User: The target is TsaE, a bacterial tRNA threonylcarbamoyladenosine biosynthesis protein.

Target sequence: MVFPASIESGSVSDTENAGKMLGEYLLSAGENDAFIALYGDLGAGKTAFVRGLAEVLTPGAPVCSPTYTVVNEYRGKSGRRLCHFDMYRIADDDDLYSIGFYDYSGCIMAAEWCEKIPFALPDDYFRVTIRKTGENDRKITIERIRGTLRETF

Starting minibinder: MKFETVIRRKIDEDSPYEDIINYAFDENGEFLYYVINRYALPPRRREPLSPRQERRRRRRRRRFRRREQ

Folding the sequences together gives this model.
């Protein structure tokens, strides 16, 4: 997988497959500590994308949207951890601190509604944007973002 | 499928939370996965962070931003 990636989706299954593709990349690259920032309106498919990640990273674990929880963490037989955040109700850094957000390490973090937390993004992360282009159609963009002061690869 | 539930609380912080951990096993007793659902709890009192707590908070944010520290 080469970044940036652009994926056309015509279904929930296509959106889940896009999440699988990123998950497969993370496995093949040996990355067990990464941040995946998800952007998109309500119903764009962010949770479906996370389900696709989980099919690869934590197979068998039942992913669902956090409703009253702020974090759902999944771990399968492989020992890989997928930490699923929903930032919809986060108003500021105090809220993030209250849920232990900054203490997560050694895991793949997938955060929905990252529009709410621009101040908290790490220097190196994946930006996943899901844009509605039709009733059942989405354009999914996956970018690898590096800090502005990083000069070398 | 068999489930075991553990409750874990962080109560010694100004930002307490409760984790509900469900372990899943197959019919042979082999581990399958776990799920941790985290719930924020109300603080015991609403107080500003002390200078020491503020320094610790800033350090944690800096380490998180770098993800290699």
């Amino acid at each position: 997988m080469v970044f940036p990636a652009s994926i056309e989706s015509g279904s929930v299954s296509d959106t889940e497959n896009a999440g699988k593709m990123l998950g497969e990349y993370l496995l093949s690259a040996g990355e067990n500590d990464a941040f995946i920032a998800l952007y998109g309106d309500l119903g764009a498919g962010k949770t479906a994308f996370v389900r696709g990640l989980a099919e690869v990273l934590t197979p068998g674990a039942p992913v669902c949207s956090p409703t009253y929880t702020v974090v759902n963490e999944y771990r399968g037989k492989s020992g890989r951890r997928l930490c699923h955040f929903d930032m919809y109700r986060i108003a500021d850094d105090d809220d993030l601190y209250s849920i232990g957000f900054y203490d997560y390490s050694g895991c793949i973090m997938a955060a929905e509604w990252c529009e709410k937390i621009p101040f908290a993004l790490p220097d190196d992360y994946f930006r996943v944007t899901i844009r509605k282009t039709g009733e059942n159609d989405r354009k999914i963009t996956i970018e690898r973002i590096r800090g502005t002061l990083r000069e070398t690869f | 499928m068999k489930f075991e539930t553990v409750i874990r609380r962080k109560i010694d912080e100004d930002s307490p939370y409760e984790d509900i951990i469900n372990y899943a096993f197959d019919e042979n007793g082999e581990f399958l996965y776990y799920v941790i659902n985290r719930y924020a709890l109300p603080p015991r009192r609403r107080e500003p962070l002390s200078p020491r707590q503020e320094r610790r908070r800033r350090r944690r944010r800096r380490r998180f931003r770098r993800r290699e520290q």

Model: The structures and binding effects that follow, however plausible, are computed rather than measured.

User: In the first round, is S15K+Y34T+R38L+A40G predicted to weaken or strengthen the binder's grip?

Model: Neither, so the start remains the working design. Binder Leu38 loses arginine's hydrogen bonds to target Ile99 and Tyr104, and Thr34 loses tyrosine's bond to target Glu73. New salt bridges may compensate, including one from binder Lys15 to target Asp103.

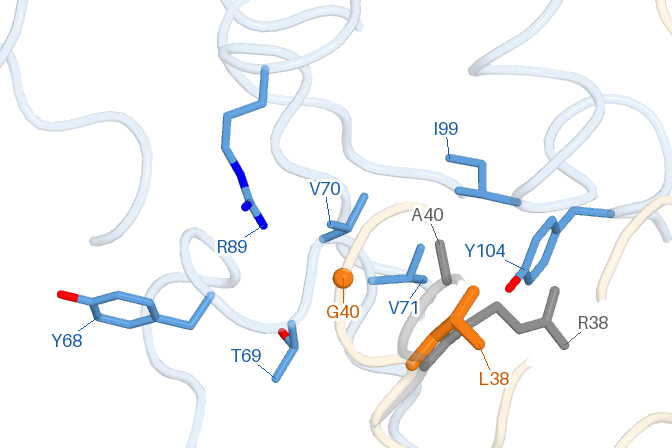
R38L and A40G near target Val71, Ile99 and Tyr104, with old side chains gray, new ones orange and target residues blue. These views use one predicted model apiece and draw its polar contacts as dashes; the discussion ignores those that don't recur across predictions.

User: Does I36T make a better predicted binder?

Model: No, it's no different. Threonine gives up isoleucine's packing against target Glu73 but keeps the backbone hydrogen bond, which may matter more on this strand.

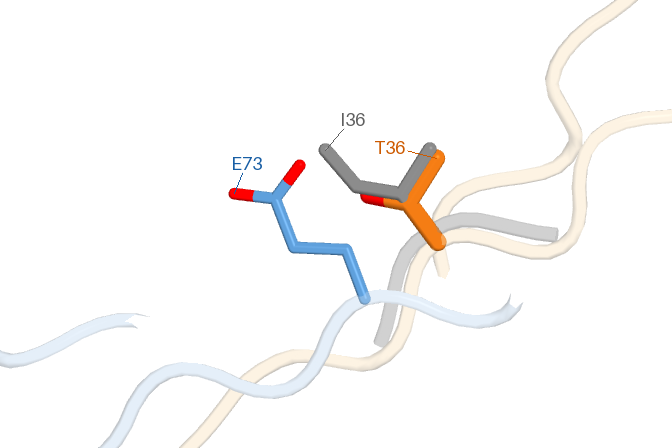
I36T beside target Glu73.

User: Can I order R60W without expecting to lose binding?

Model: Yes, predicted binding holds steady. This helix position trades a salt bridge with target Asp103 for packing against target Phe35, Phe101, Tyr102 and Met109. The binder shifts without a net gain, so Arg60 stays.

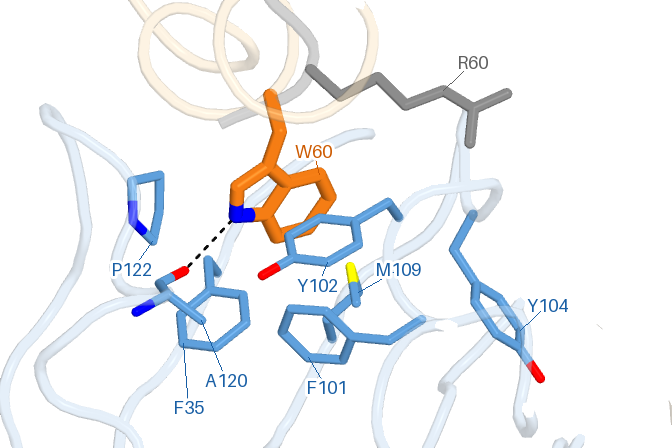
R60W near target Phe35, Phe101 and Tyr102, with the old binder overlaid on the new pose.

User: Is S15Q+E30D expected to bind worse than the working design?

Model: No, better, and it becomes the working design. Binder Ser15 only rests against target Ser98, whereas the longer Gln15 also hydrogen-bonds to target Asp103 and the Tyr97 backbone. Binder position 30 has no lasting contact either way, making glutamine the likelier contributor, though the swaps arrive together.

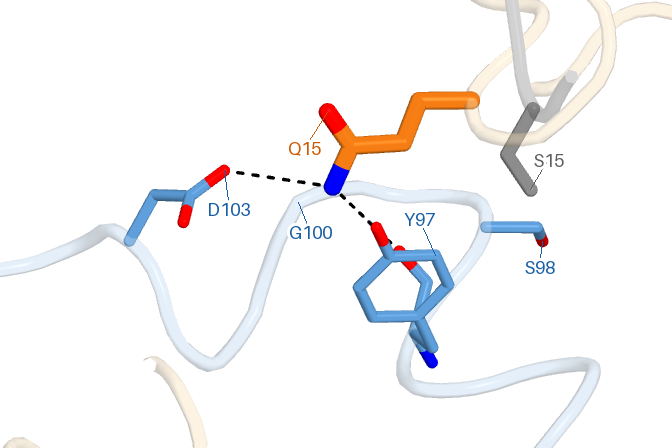
S15Q with target Tyr97, Ser98 and Asp103.

User: Does R61D+Q69V loosen or tighten the modelled grip?

Model: It loosens it greatly. Binder Arg61 bridges to target Asp93 and lies against Tyr102; aspartate does neither and may be repelled by that acidic patch. Binder Val69 also exchanges a hydrogen bond to target Asp33 for packing on Leu149, and the pose moves, so the blame cannot be separated.

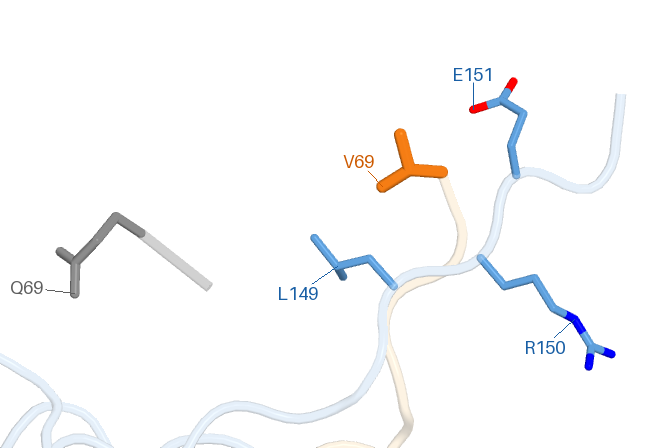
Q69V near target Leu149, with the old binder overlaid on the new pose.

User: Does R9K+I36R+P43R+E68Q improve predicted binding?

Model: Yes, and all four swaps enter the working design. Binder Arg36 keeps the backbone bond to target Glu73 and adds a salt bridge that isoleucine cannot make. Binder Arg43 and Gln68 only graze the target, and Lys9 makes no stable contact. The charge pairing is a plausible explanation, but it isn't isolated.

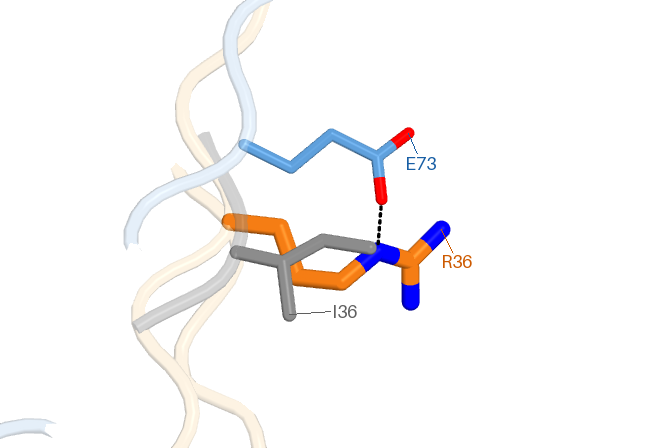
I36R beside target Glu73.

User: Can I order Q15S and expect binding to survive?

Model: No, predicted binding drops sharply. In this model binder Gln15 touches target Ser98 and hydrogen-bonds to the Gly100 backbone. Serine keeps neither contact, probably because it is too short, so glutamine stays.

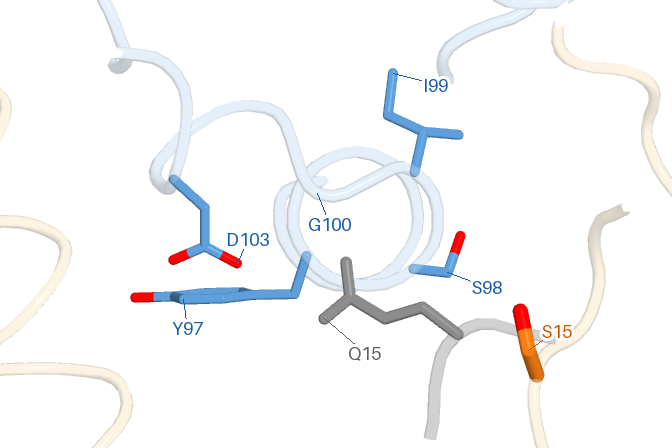
Q15S near target Ser98 and Gly100.

User: Is F31G+R60L+R61Q+R67H a worse predicted binder than the working design?

Model: Yes, it is worse. The three arginine swaps remove salt bridges to target Asp103, Asp93 and Asp33, although binder Gln61 still hydrogen-bonds to Asp93. Binder Gly31 also lacks the ring that leans on target Lys77. Any of these losses could contribute.

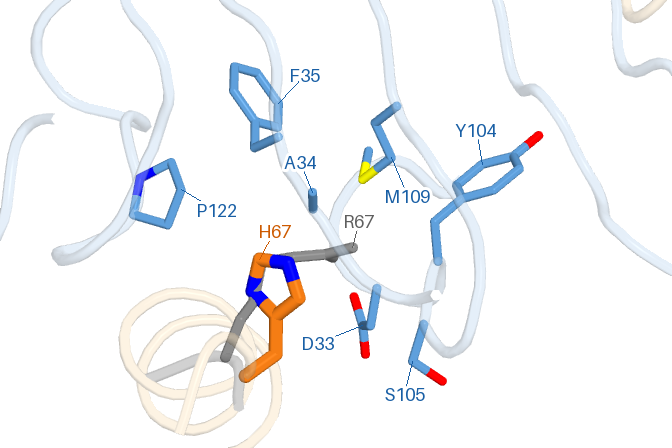
R67H near target Asp33, Phe35 and Pro122.

User: Should F31W+R43P weaken or strengthen the computed grip?

Model: It weakens it considerably. The bulkier binder Trp31 sits against target Arg75 and Gly76 instead of Lys77, while Pro43 loses only a glancing contact with target Ser98. A poorer fit at position 31 is possible, but the contacts don't explain so large a fall.

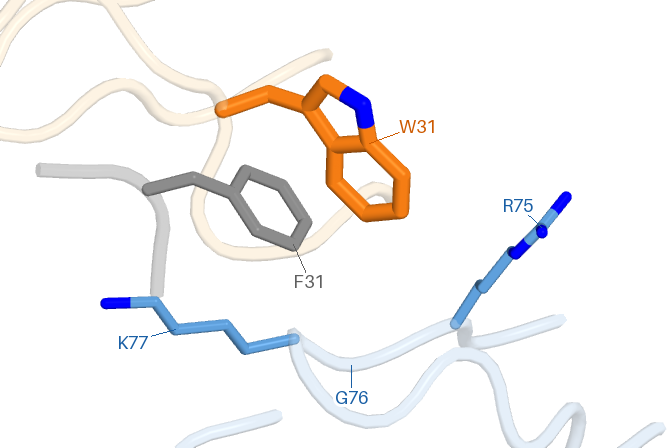
F31W beside target Arg75, Gly76 and Lys77.

User: Does R57T+Q69Y make a better binder in the predictions?

Model: No, a much worse one. On the helix, binder Thr57 still touches target Tyr97 but loses arginine's hydrogen bond there and its salt bridge to Asp94. The terminal Tyr69 gains packing against target Glu31, Ala34 and Phe126, among others, so added contact alone is no guarantee of improvement.

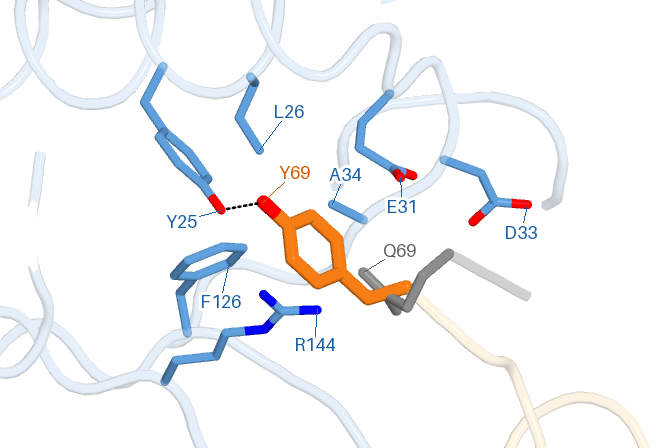
Q69Y among target Glu31, Ala34, Phe126 and Arg144.

User: Can I order P16N without a predicted loss?

Model: Yes, binding is expected to improve, and the swap joins the working design. Binder Pro16 has no lasting target contact, whereas Asn16 forms a backbone-to-backbone hydrogen bond with target Ser98. Proline lacks an amide hydrogen and restricts the chain, so removing it plausibly lets this strand pair. Neighbouring binder Tyr17 also settles against target Ile99.

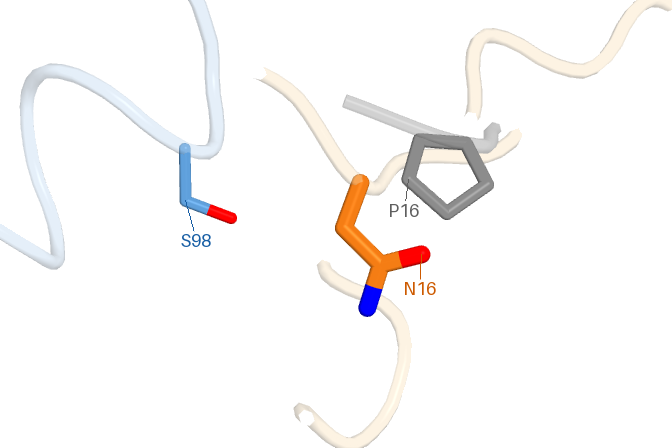
P16N beside target Ser98.

User: Is V35L+R36E+R38Y+R60V modelled to bind worse than the working design?

Model: Yes, far worse. Binder Glu36 puts a negative charge beside target Glu73, losing both the salt bridge and the backbone bond. Binder Tyr38 loses backbone bonds to target Val70 and Val71, suggesting that the strand pairing comes apart. Binder Leu35 also leaves target Pro62, and Val60 cannot bridge to target Asp103.

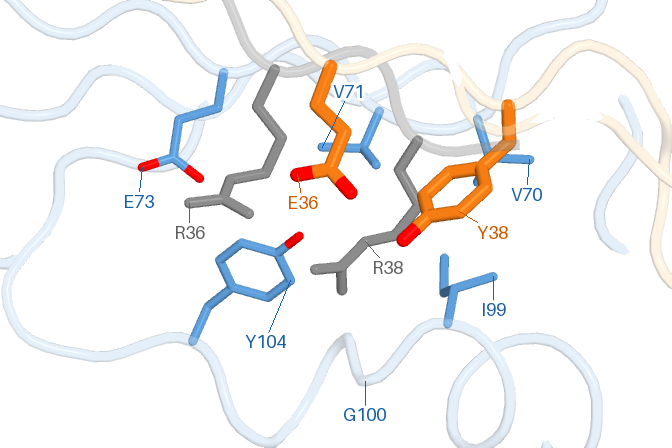
R38Y and R36E near target Val70, Val71 and Glu73.

User: Does R43P alone weaken or strengthen the predicted grip?

Model: Neither, and Arg43 stays. This binder loop residue now bridges to target Asp95, yet proline removes the contact at no evident cost. That points toward F31W as the earlier problem, although the working design has changed since.

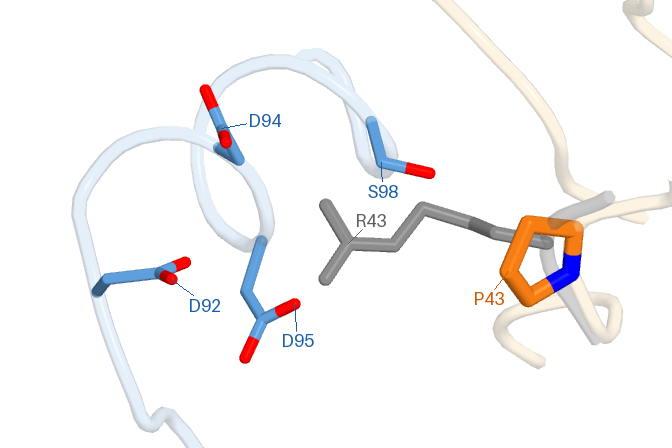
R43P near target Asp95 and Ser98.

User: Does F31G+R36M+A40K+R43N give a better modelled binder?

Model: No, a worse one. Binder Lys40 takes over the salt bridge to target Asp95 from position 43, but Met36 loses the one to target Glu73, and Gly31 hardly reaches target Lys77. Every variant replacing binder Phe31 so far does worse, though always alongside other swaps.

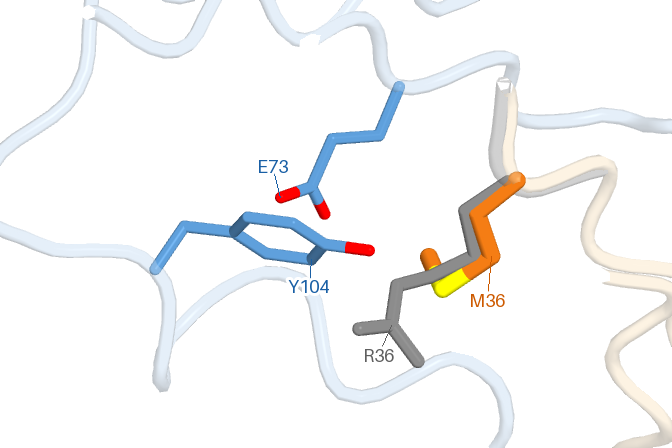
R36M near target Glu73 and Tyr104.

User: On the current working design, can I order Q15S without expecting a loss?

Model: Yes, this time predicted binding holds. Serine lacks binder Gln15's hydrogen bond to target Asp103 and only brushes Ser98. Since the earlier attempt differs only in having Pro16, binder Asn16 probably now secures this segment, making glutamine less necessary. The working design is unchanged.

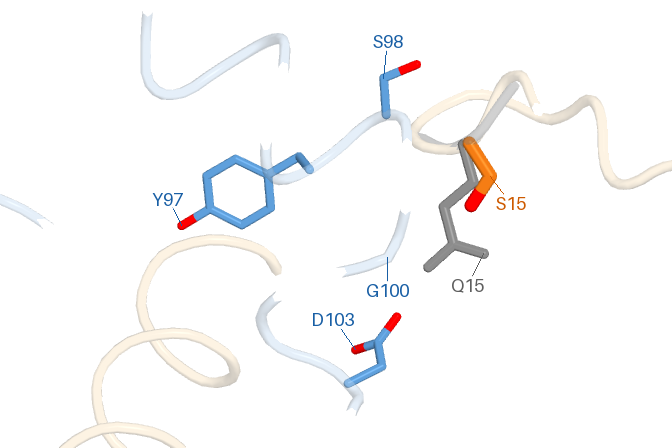
Q15S near target Tyr97, Ser98 and Asp103.

User: Is R36S+R60L+R61N+F64M predicted to be worse than the working design?

Model: No, it is about equivalent, and isn't adopted. The replaced arginines lose salt bridges to target Glu73, Asp103 and Asp93. However, binder Ser36 keeps its backbone bond, Met64 retains much of phenylalanine's packing, on target Phe101, Tyr102 and Met109, and binder Arg56 picks up target Asp103. Those arginines therefore look replaceable in this setting.

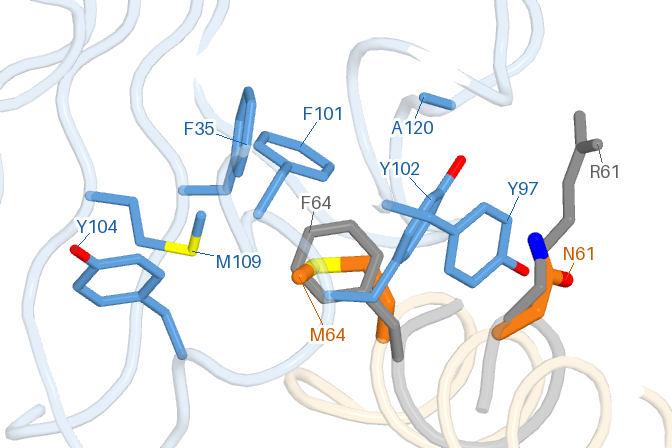
F64M and R61N near target Tyr97, Phe101, Tyr102 and Met109.

User: Does N37D loosen or tighten the expected grip?

Model: Neither, so Asn37 stays. Aspartate has a similar shape and still sits against target Thr69. It loses the hydrogen bond to target Asn72, which appears to contribute little.

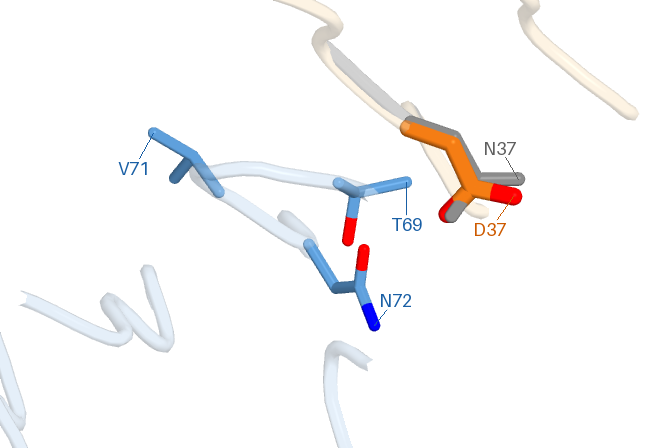
N37D near target Thr69 and Asn72.

User: Does R65L make a better predicted binder?

Model: No, it's much the same. At the end of the binder's helix, leucine loses the salt bridge to target Asp123 but keeps the backbone bond with it and packs against target Ala120, apparently an even trade.

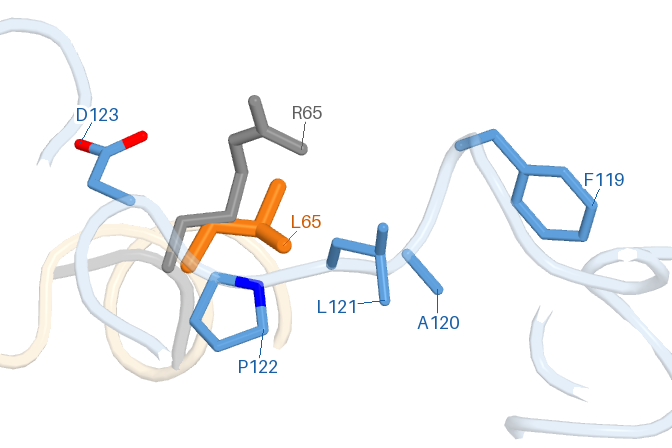
R65L near target Ala120 and Asp123.

User: Can I order D14N without expecting binding to fall?

Model: Yes, it should hold steady in the predictions. Either side chain in this binder loop only skims target Tyr97 and Ser98, so removing the charge probably changes little. Asp14 stays.

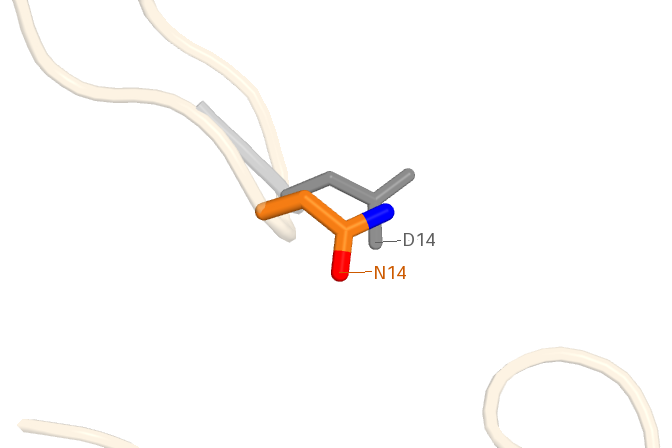
D14N, with no target residue close enough to be drawn.

User: Which design comes out best, and what does this target want?

Model: The best carries R9K+S15Q+P16N+E30D+I36R+P43R+E68Q. It is predicted to bind far better than the start, with a confidently modelled interface.

Final sequence: MKFETVIRKKIDEDQNYEDIINYAFDENGDFLYYVRNRYALPRRRREPLSPRQERRRRRRRRRFRRRQQ

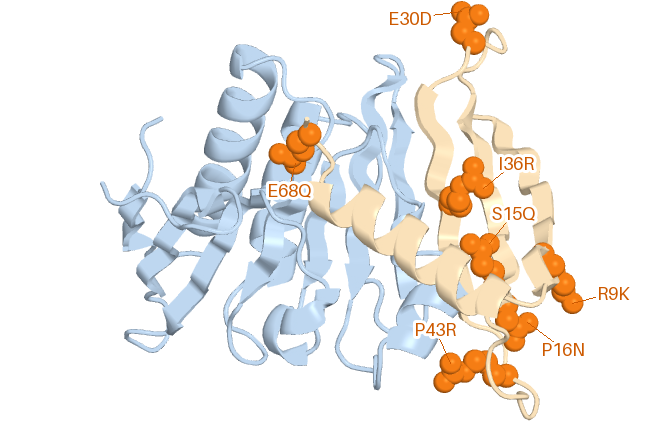
The final complex, with the target pale blue, the binder pale orange and side chains that differ from the start as orange spheres.

The predictions favor backbone pairing in two places: binder residues 34 to 38 along target Val70 to Arg75, and binder Asn16 against target Ser98. Beside the latter, Gln15 supplies a long polar side chain, which matters most when position 16 is proline. Binder position 36 accepts arginine or small neutral residues next to target Glu73, and the best design keeps Phe31 against target Lys77.

On the helix, the predictions favor a sizeable hydrophobic residue at binder position 64, facing target Phe101, Tyr102 and Met109. Arginines complement the surrounding aspartates, but those at binder positions 60, 61 and 65, like Arg43 in the loop, can be replaced without predicted loss. Binder Arg57, facing target Asp94 and Tyr97, is safer kept.

Avoid proline at binder position 16. Be wary too of acidic residues at 36 or 61, tyrosine at 38, glycine or tryptophan at 31, and valine or tyrosine at 69, remembering that these appear only in combined swaps that lower predicted binding.